Client: Which surface of the target does this nanobody cover?

Consultant: A helical face of a UVR domain-containing protein from a Candidatus Bathyarchaeota archaeon, where hydrophobic side chains lie among polar and charged ones. Every structure and outcome here is computed, and none is measured.

Client: The target sequence is: MTEDELNKLADKIADIVIKALEEKQVEWDQQFQSEVEQIALDTFGNARMLTQVEILQQELNRLKKLLSSYIASEQYESAAIINNKIKKIENKIKEL

The starting nanobody is: QVQLQESGGGLVQSGGSLRLSCAASRNTDFFIYMGWYRQAPGNQRELVASIIGPDLINYVDSVKGRFTISRDIAENTVYLQMNSLNPEDTAVYYCKGVLVVDSALIAYWGKGTQVTVSS

The predicted pose of the binder on its target:
Amino acid sequence: MTEDELNKLADKIADIVIKALEEKQVEWDQQFQSEVEQIALDTFGNARMLTQVEILQQELNRLKKLLSSYIASEQYESAAIINNKIKKIENKIKEL
Amino acid sequence: QVQLQESGGGLVQSGGSLRLSCAASRNTDFFIYMGWYRQAPGNQRELVASIIGPDLINYVDSVKGRFTISRDIAENTVYLQMNSLNPEDTAVYYCKGVLVVDSALIAYWGKGTQVTVSS
């Protein structure tokens, strides 16, 4: 990625944030913060919003890493809780 | 009863390669986790590599770039390709698989296979 491409990305991200602030006025809630955190780069370096499937897949990856850690430390009761959350997210993805 | 069986261990010179396999006794068991662990004399058993589902892989730092874990879900088998072996890799290697049984997670261990790396 060239320096010019990085500057254009930063500008696009800033524009998204400014627009969201203007639309939400001065009273932000956790919904806006969640939407800002859901920005990703496409293959051309352009900022875009993550889809619902991509958001769920990110959480799924985080939970699978946590599951692996609990299994490696033989904390199987905690691992079972995490596995149940994983199953729920996998089912949600199938519905989309 | 679920059983795991390792194979592919042996004696190899430093810099050499081995491929370990671990097969489950039944192809119908869906392991949510499979992993390789090793235990050298005088040490505790340590994680080497693990896989969740078809493709979420973790490695201990000392084997990154040298070892590759993979699995064949249809054959219910996990593999460990070990390249650039050195004497510090000498250990008994164990396969671990985890099933969901009545909402509980149950771990199964193989018997282990010896890997010896000579200088």

What does the binder replacement Ser50→Pro, in CDR2, do?

Consultant: It is predicted to impair binding severely. Ser50 hydrogen-bonds to target Ser68, and with proline the model finds no reliable placement. Proline lacks the hydroxyl and may also distort the backbone.

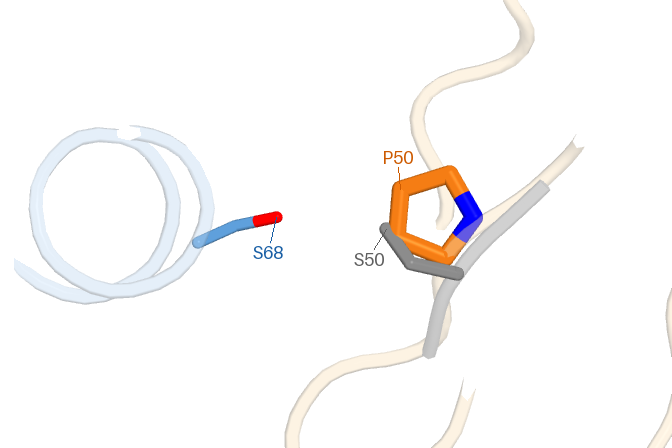
Ser50→Pro beside target Ser68, with the old side chain gray, the new one orange and target residues blue. Each close-up shows one of several predicted models, with close polar atoms joined by dashes; some don't hold up in repeat predictions, and the text doesn't count them.

Client: And Ser103→Ala, in CDR3?

Consultant: Computed binding is essentially unchanged. Either side chain only grazes target Ala80, so the hydroxyl seems to add little. The starting design remains the baseline, the design each trial builds on until another outperforms it.

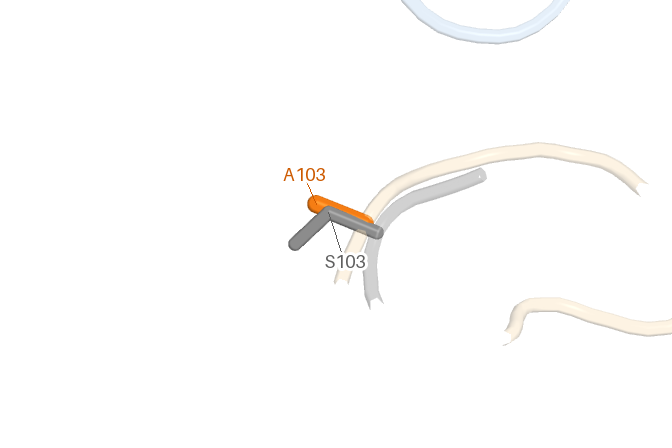
Ser103→Ala, with no target residue near enough to draw.

Client: What about Lys96→Arg, also in CDR3?

Consultant: The modelled interface deteriorates sharply. Lys96 hydrogen-bonds to the target's Tyr76 and Ile71 backbone, while the variant has no dependable pose. Arginine keeps the charge, so its larger, flatter tip probably fits badly.

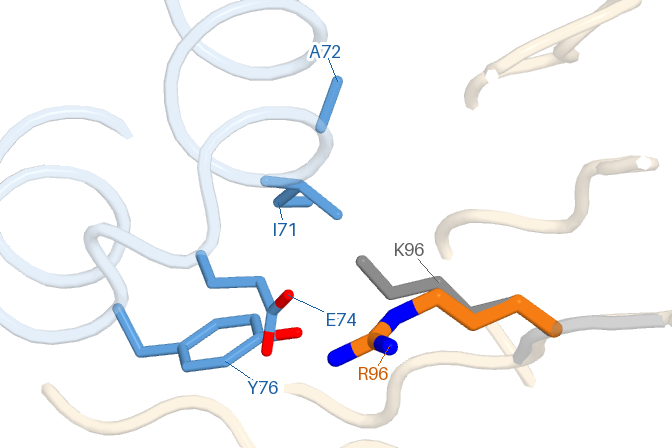
Lys96→Arg laid onto the earlier pose, near target Ile71, Ala72, Glu74 and Tyr76.

Client: Suppose Tyr33→Trp in CDR1 comes with Leu105→Phe and Ala107→Pro in CDR3?

Consultant: That is a better predicted binder, and all three enter the baseline. Trp33 keeps tyrosine's packing on target Ser68 and Ile71, reaches Ala72, and hydrogen-bonds to Ser68's side chain and backbone. Phe105 retains target Tyr76, Ala79 and Ala80 while adding Leu67, Ile71 and Asn83. Pro107 rests on Tyr76, as alanine does.

Elsewhere, binder Tyr37 gains a hydrogen bond to the target's Ala72 backbone, and binder Ile52 loses touch with target Lys64. Larger rings plausibly fill the surface better, but this trial cannot divide the credit.

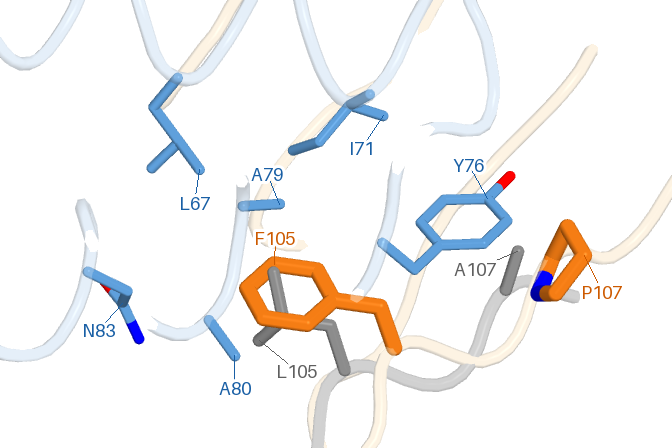
Leu105→Phe and Ala107→Pro with target Leu67, Ile71, Tyr76, Ala79, Ala80 and Asn83.

Client: How does Phe105→Tyr fare?

Consultant: Computed binding goes down steeply, and no trustworthy pose remains. Phenylalanine sits in a largely hydrophobic target patch, where an added hydroxyl may lack room or a hydrogen-bonding partner.

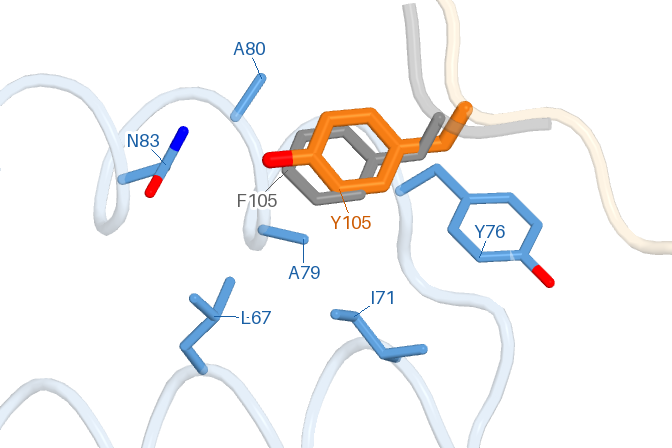
Phe105→Tyr among target residues including Leu67, Ile71 and Ala79.

Client: And Leu56→Val, in CDR2?

Consultant: It is about as likely to bind, by the model, so leucine stays. Valine still lies against target Lys64 and Lys65, suggesting a shorter hydrophobic group suffices, although binder Trp33 and Lys96 lose their hydrogen bonds to the target backbone.

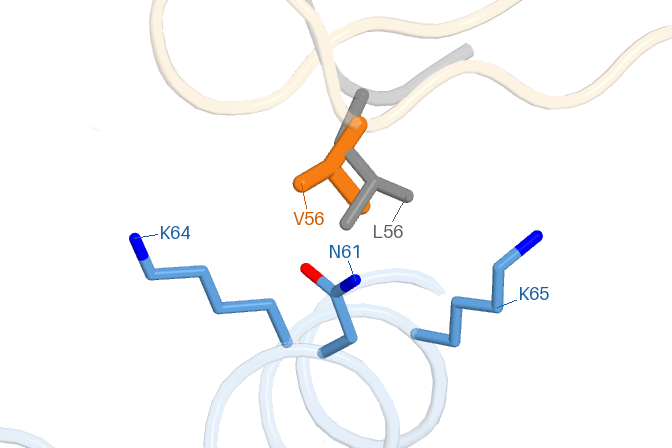
Leu56→Val near target Asn61, Lys64 and Lys65.

Client: What happens with the reversal Phe105→Leu?

Consultant: Predicted binding holds level, and the baseline keeps phenylalanine. Leucine gives up target Leu67 and Asn83, and binder Trp33 loses its backbone bond to target Ser68. Leucine still covers target Ile71, Tyr76, Ala79 and Ala80, apparently the part of the patch that matters.

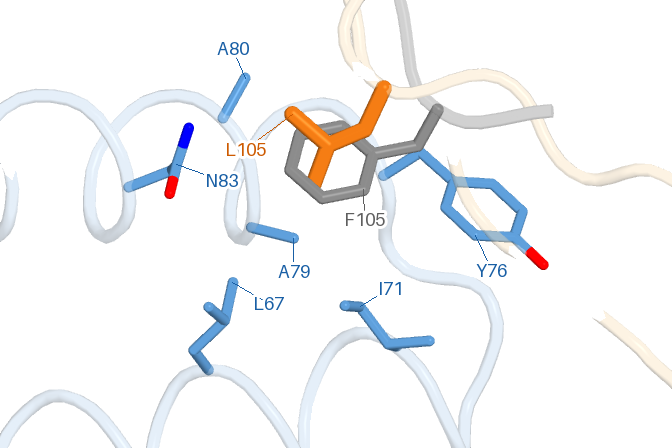
Phe105→Leu facing target residues including Ile71, Tyr76 and Ala80.

Client: What does Lys96→Tyr give?

Consultant: A far poorer predicted binder, which the model cannot place with confidence. The amine that bonds to the target's Ile71 backbone and Tyr76 is gone. As with arginine, a bulkier group seems unable to stand in for it.

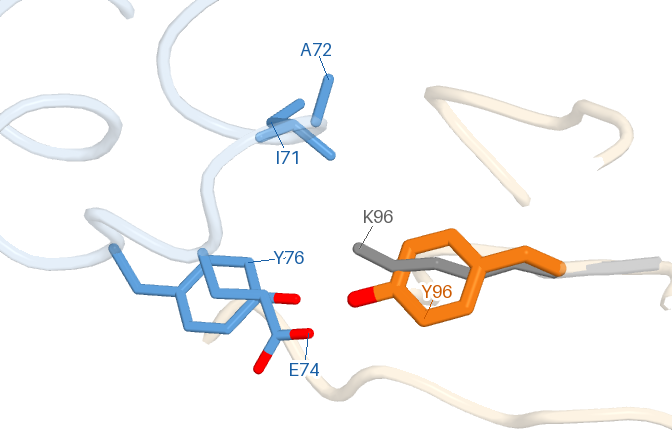
Lys96→Tyr laid onto the earlier pose, beside target Ile71, Ala72, Glu74 and Tyr76.

Client: And Ile32→Thr, in CDR1?

Consultant: Computed binding hardly moves, and the replacement is not kept. Isoleucine only brushes target Leu67, Ile71 and Asn83, and threonine makes no lasting contact, so those touches appear dispensable.

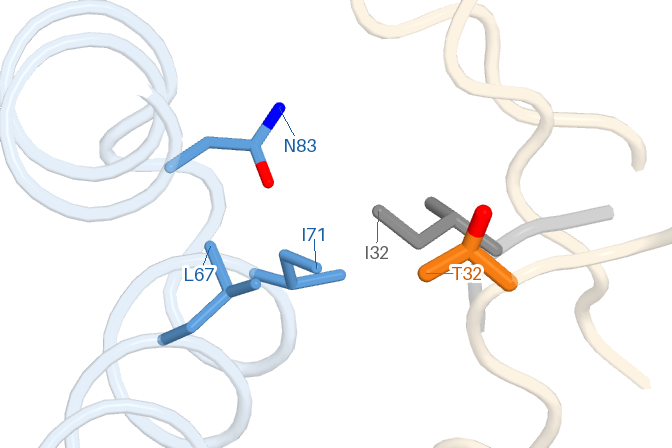
Ile32→Thr near target Leu67, Ile71 and Asn83.

Client: What about its neighbour, with Trp33→Met?

Consultant: That variant is much less likely to bind, by the model, and has no convincing pose. Tryptophan spreads over target Ser68, Ile71 and Ala72 while hydrogen-bonding to Ser68. Flexible methionine offers neither the flat ring nor its NH donor, which may explain the loss.

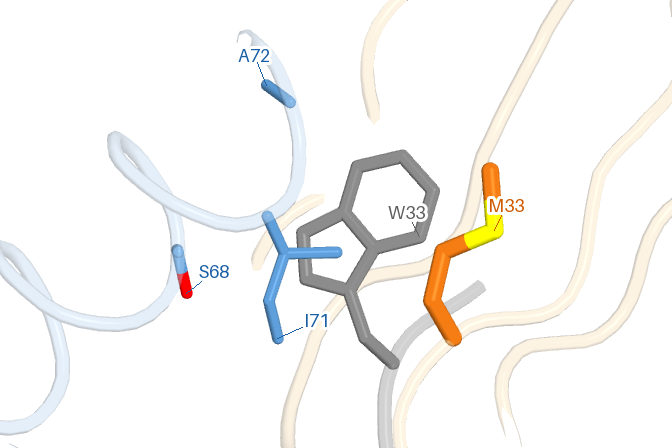
Trp33→Met beside target Ser68, Ile71 and Ala72.

Client: How do Ile32→Lys in CDR1 and Ile52→His and Leu56→Tyr in CDR2 behave together?

Consultant: The modelled interface deteriorates. Lys32 has no stable target contact, His52 packs on target Leu67 and Ser68 as isoleucine does, and Tyr56 keeps target Lys65 but loses Lys64. Binder Ser50 also loses its hydrogen bond to target Ser68. These losses could account for the decline, but no single replacement can be blamed.

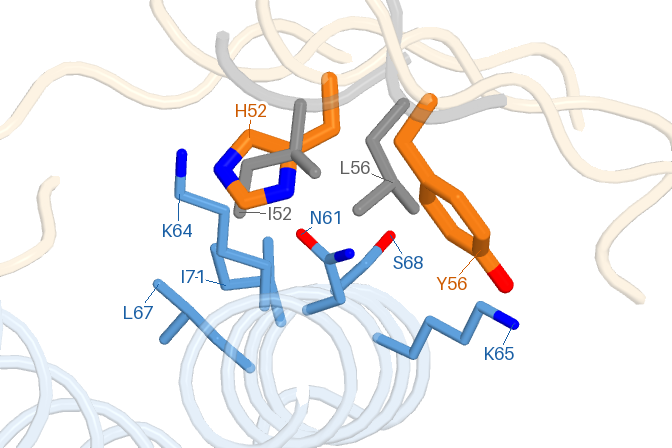
Leu56→Tyr and Ile52→His with target residues including Lys64, Lys65, Leu67 and Ser68.

Client: And Ser50→Thr?

Consultant: It is predicted to impair binding. Threonine has a hydroxyl too, yet the hydrogen bond to target Ser68 gives way to a faint touch. Its extra methyl probably keeps the hydroxyl from lining up.

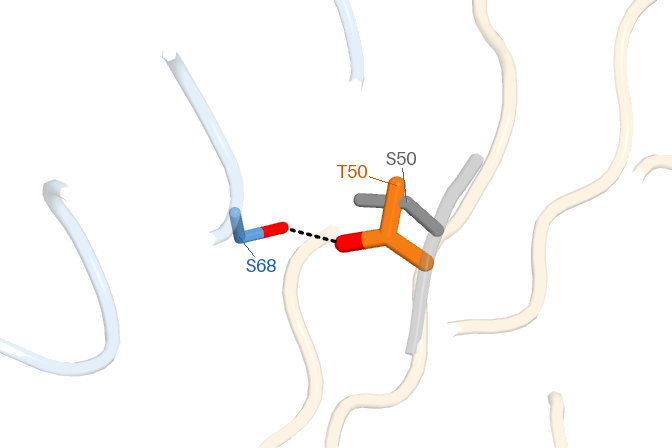
Ser50→Thr beside target Ser68.

Client: What does Ser103→Asn do?

Consultant: Computed binding goes up, and Asn103 joins the baseline. Where serine merely skims target Ala80, asparagine packs against it and hydrogen-bonds to its backbone and to target Asn83 and Asn84. The amide, both donor and acceptor, seems to reach polar partners that serine and alanine cannot.

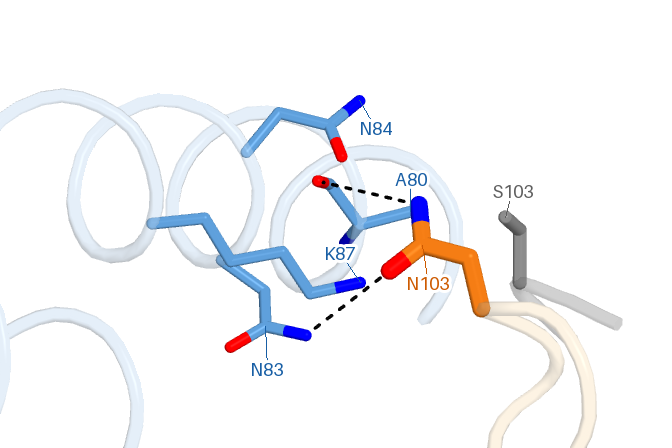
Ser103→Asn with target Ala80, Asn83, Asn84 and Lys87.

Client: And Ile57→Lys, in CDR2?

Consultant: It is a comparable predicted binder, so the baseline stands. Neither residue engages the target consistently, which probably explains why the added charge matters little.

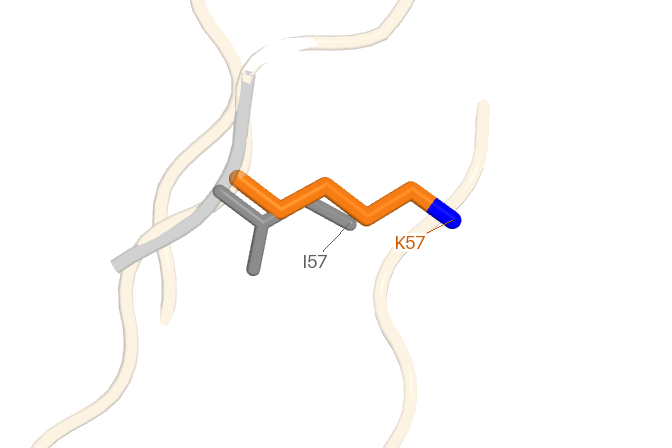
Ile57→Lys, with no target residue close enough to show.

Client: How about Ile52→Leu?

Consultant: The modelled interface improves, and Leu52 is carried forward. It keeps target Leu67 and Ser68 and also reaches Lys64. Moving the branch farther from the backbone may suit this helix surface better. The gain comes even though binder Lys96 loses a salt bridge to target Glu74 present in the preceding baseline.

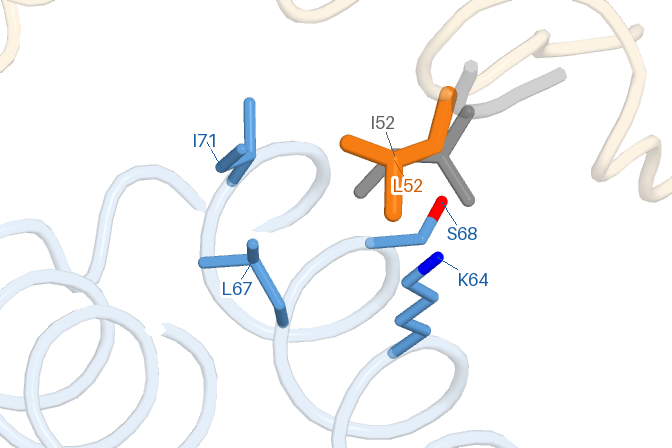
Ile52→Leu with target Lys64, Leu67, Ser68 and Ile71.

Client: What if Asp29→Ser, in CDR1, accompanies Phe105→Leu and Pro107→Gly?

Consultant: Computed binding stays about the same, and none is adopted. Position 29 has no persistent contact either way, Leu105 again drops target Leu67 and Asn83, and Gly107 scarcely meets target Tyr76. Binder Trp33 loses its bond to the target's Ser68 backbone, and binder Asn103 its hold on target Ala80. The contacts do not explain why these losses cost so little.

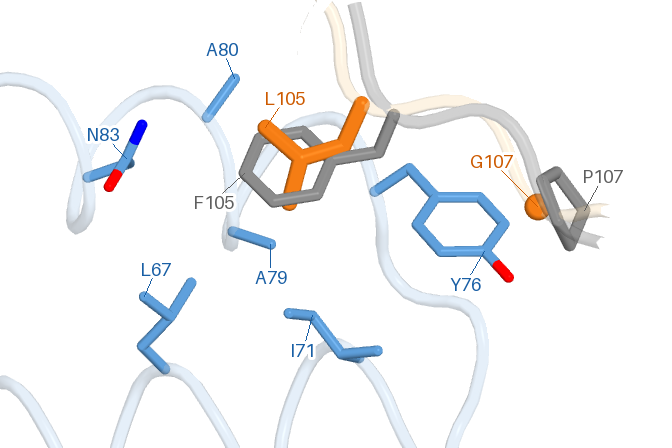
Phe105→Leu and Pro107→Gly near target residues including Ile71, Tyr76 and Ala80.

Client: And Leu52→Glu, Asn103→Leu and Phe105→Asp together?

Consultant: They are predicted to impair binding greatly, and the nanobody adopts a different pose. Glu52 now forms a salt bridge with target Arg62 and packs on Leu66. Leu103 makes a backbone hydrogen bond with target Lys85 and leans on Lys88. Asp105 pairs with target Arg62 and Lys85 but sits near the like-charged Glu59. Burying carboxylates on the original hydrophobic face is probably costly, though losing the amide at 103 may contribute.

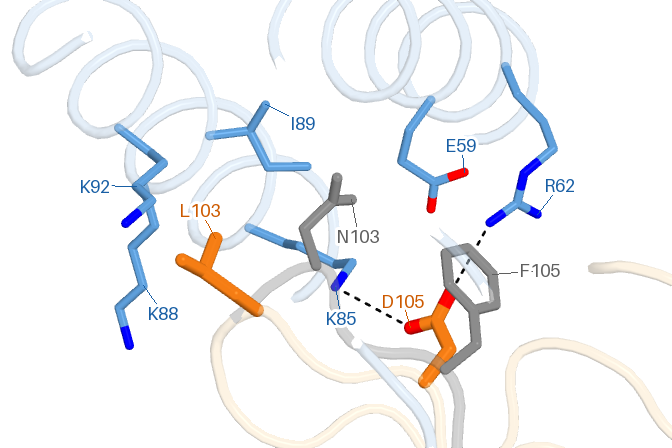
Phe105→Asp and Asn103→Leu, with the old binder laid onto the new pose, near target residues including Glu59, Arg62, Lys85 and Lys88.

Client: What about Trp33→Tyr with Asn103→Thr and Ala104→Glu in CDR3?

Consultant: Computed binding falls a long way. Tyr33 packs on target Ile71 and Ala72 but loses Ser68. Thr103 only grazes target Ala80, without asparagine's hydrogen bonds, and position 104 has no regular contact before or after. Binder Leu47 also comes away from target Ala72. The missing hydrogen bonds are a plausible cause, but the replacements are not separated.

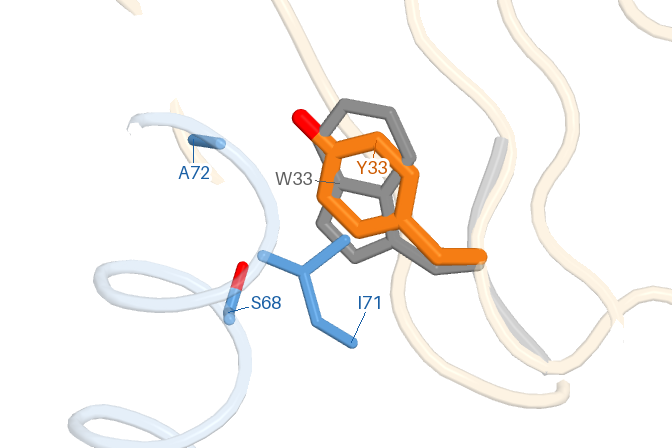
Trp33→Tyr beside target Ser68, Ile71 and Ala72.

Client: Which design comes out best overall?

Consultant: The one carrying Tyr33→Trp, Ile52→Leu, Ser103→Asn, Leu105→Phe and Ala107→Pro. It is a far better predicted binder than the start, with a confidently modelled interface.

Its sequence is: QVQLQESGGGLVQSGGSLRLSCAASRNTDFFIWMGWYRQAPGNQRELVASILGPDLINYVDSVKGRFTISRDIAENTVYLQMNSLNPEDTAVYYCKGVLVVDNAFIPYWGKGTQVTVSS

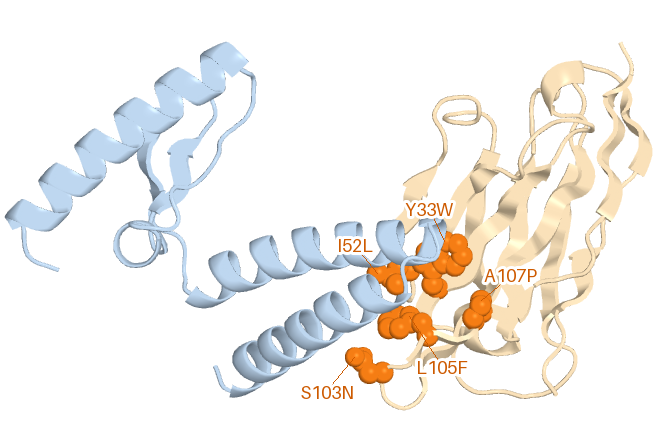
The final complex, with the target pale blue, the binder pale orange and side chains that differ from the start as orange spheres.

Client: So what does this target want from a binder?

Consultant: The predictions favor hydrophobic cover of the target's Leu67, Ile71, Ala72, Tyr76 and Ala79, accompanied by well-placed hydrogen bonds. On the binder, that means tryptophan at 33 and a small serine at 50 for target Ser68, lysine at 96 for the target's Ile71 backbone and Tyr76, and asparagine at 103 for target Ala80, Asn83 and Asn84.

For packing, they favor leucine at 52, leucine or valine at 56, and phenylalanine or leucine at 105. Binder Val98 on target Ile71, and framework Tyr37 and Leu47 at target Ala72, complete the interface, though no trial varies them. Positions 32 and 57 appear tolerant, as do 29 and 107 within one combined trial.

The predictions argue against proline or threonine at 50, arginine or tyrosine at 96, methionine at 33, tyrosine at 105 and, less certainly, acidic residues facing the hydrophobic patch. At these closely fitted positions, even a chemically similar replacement can sharply lower computed binding.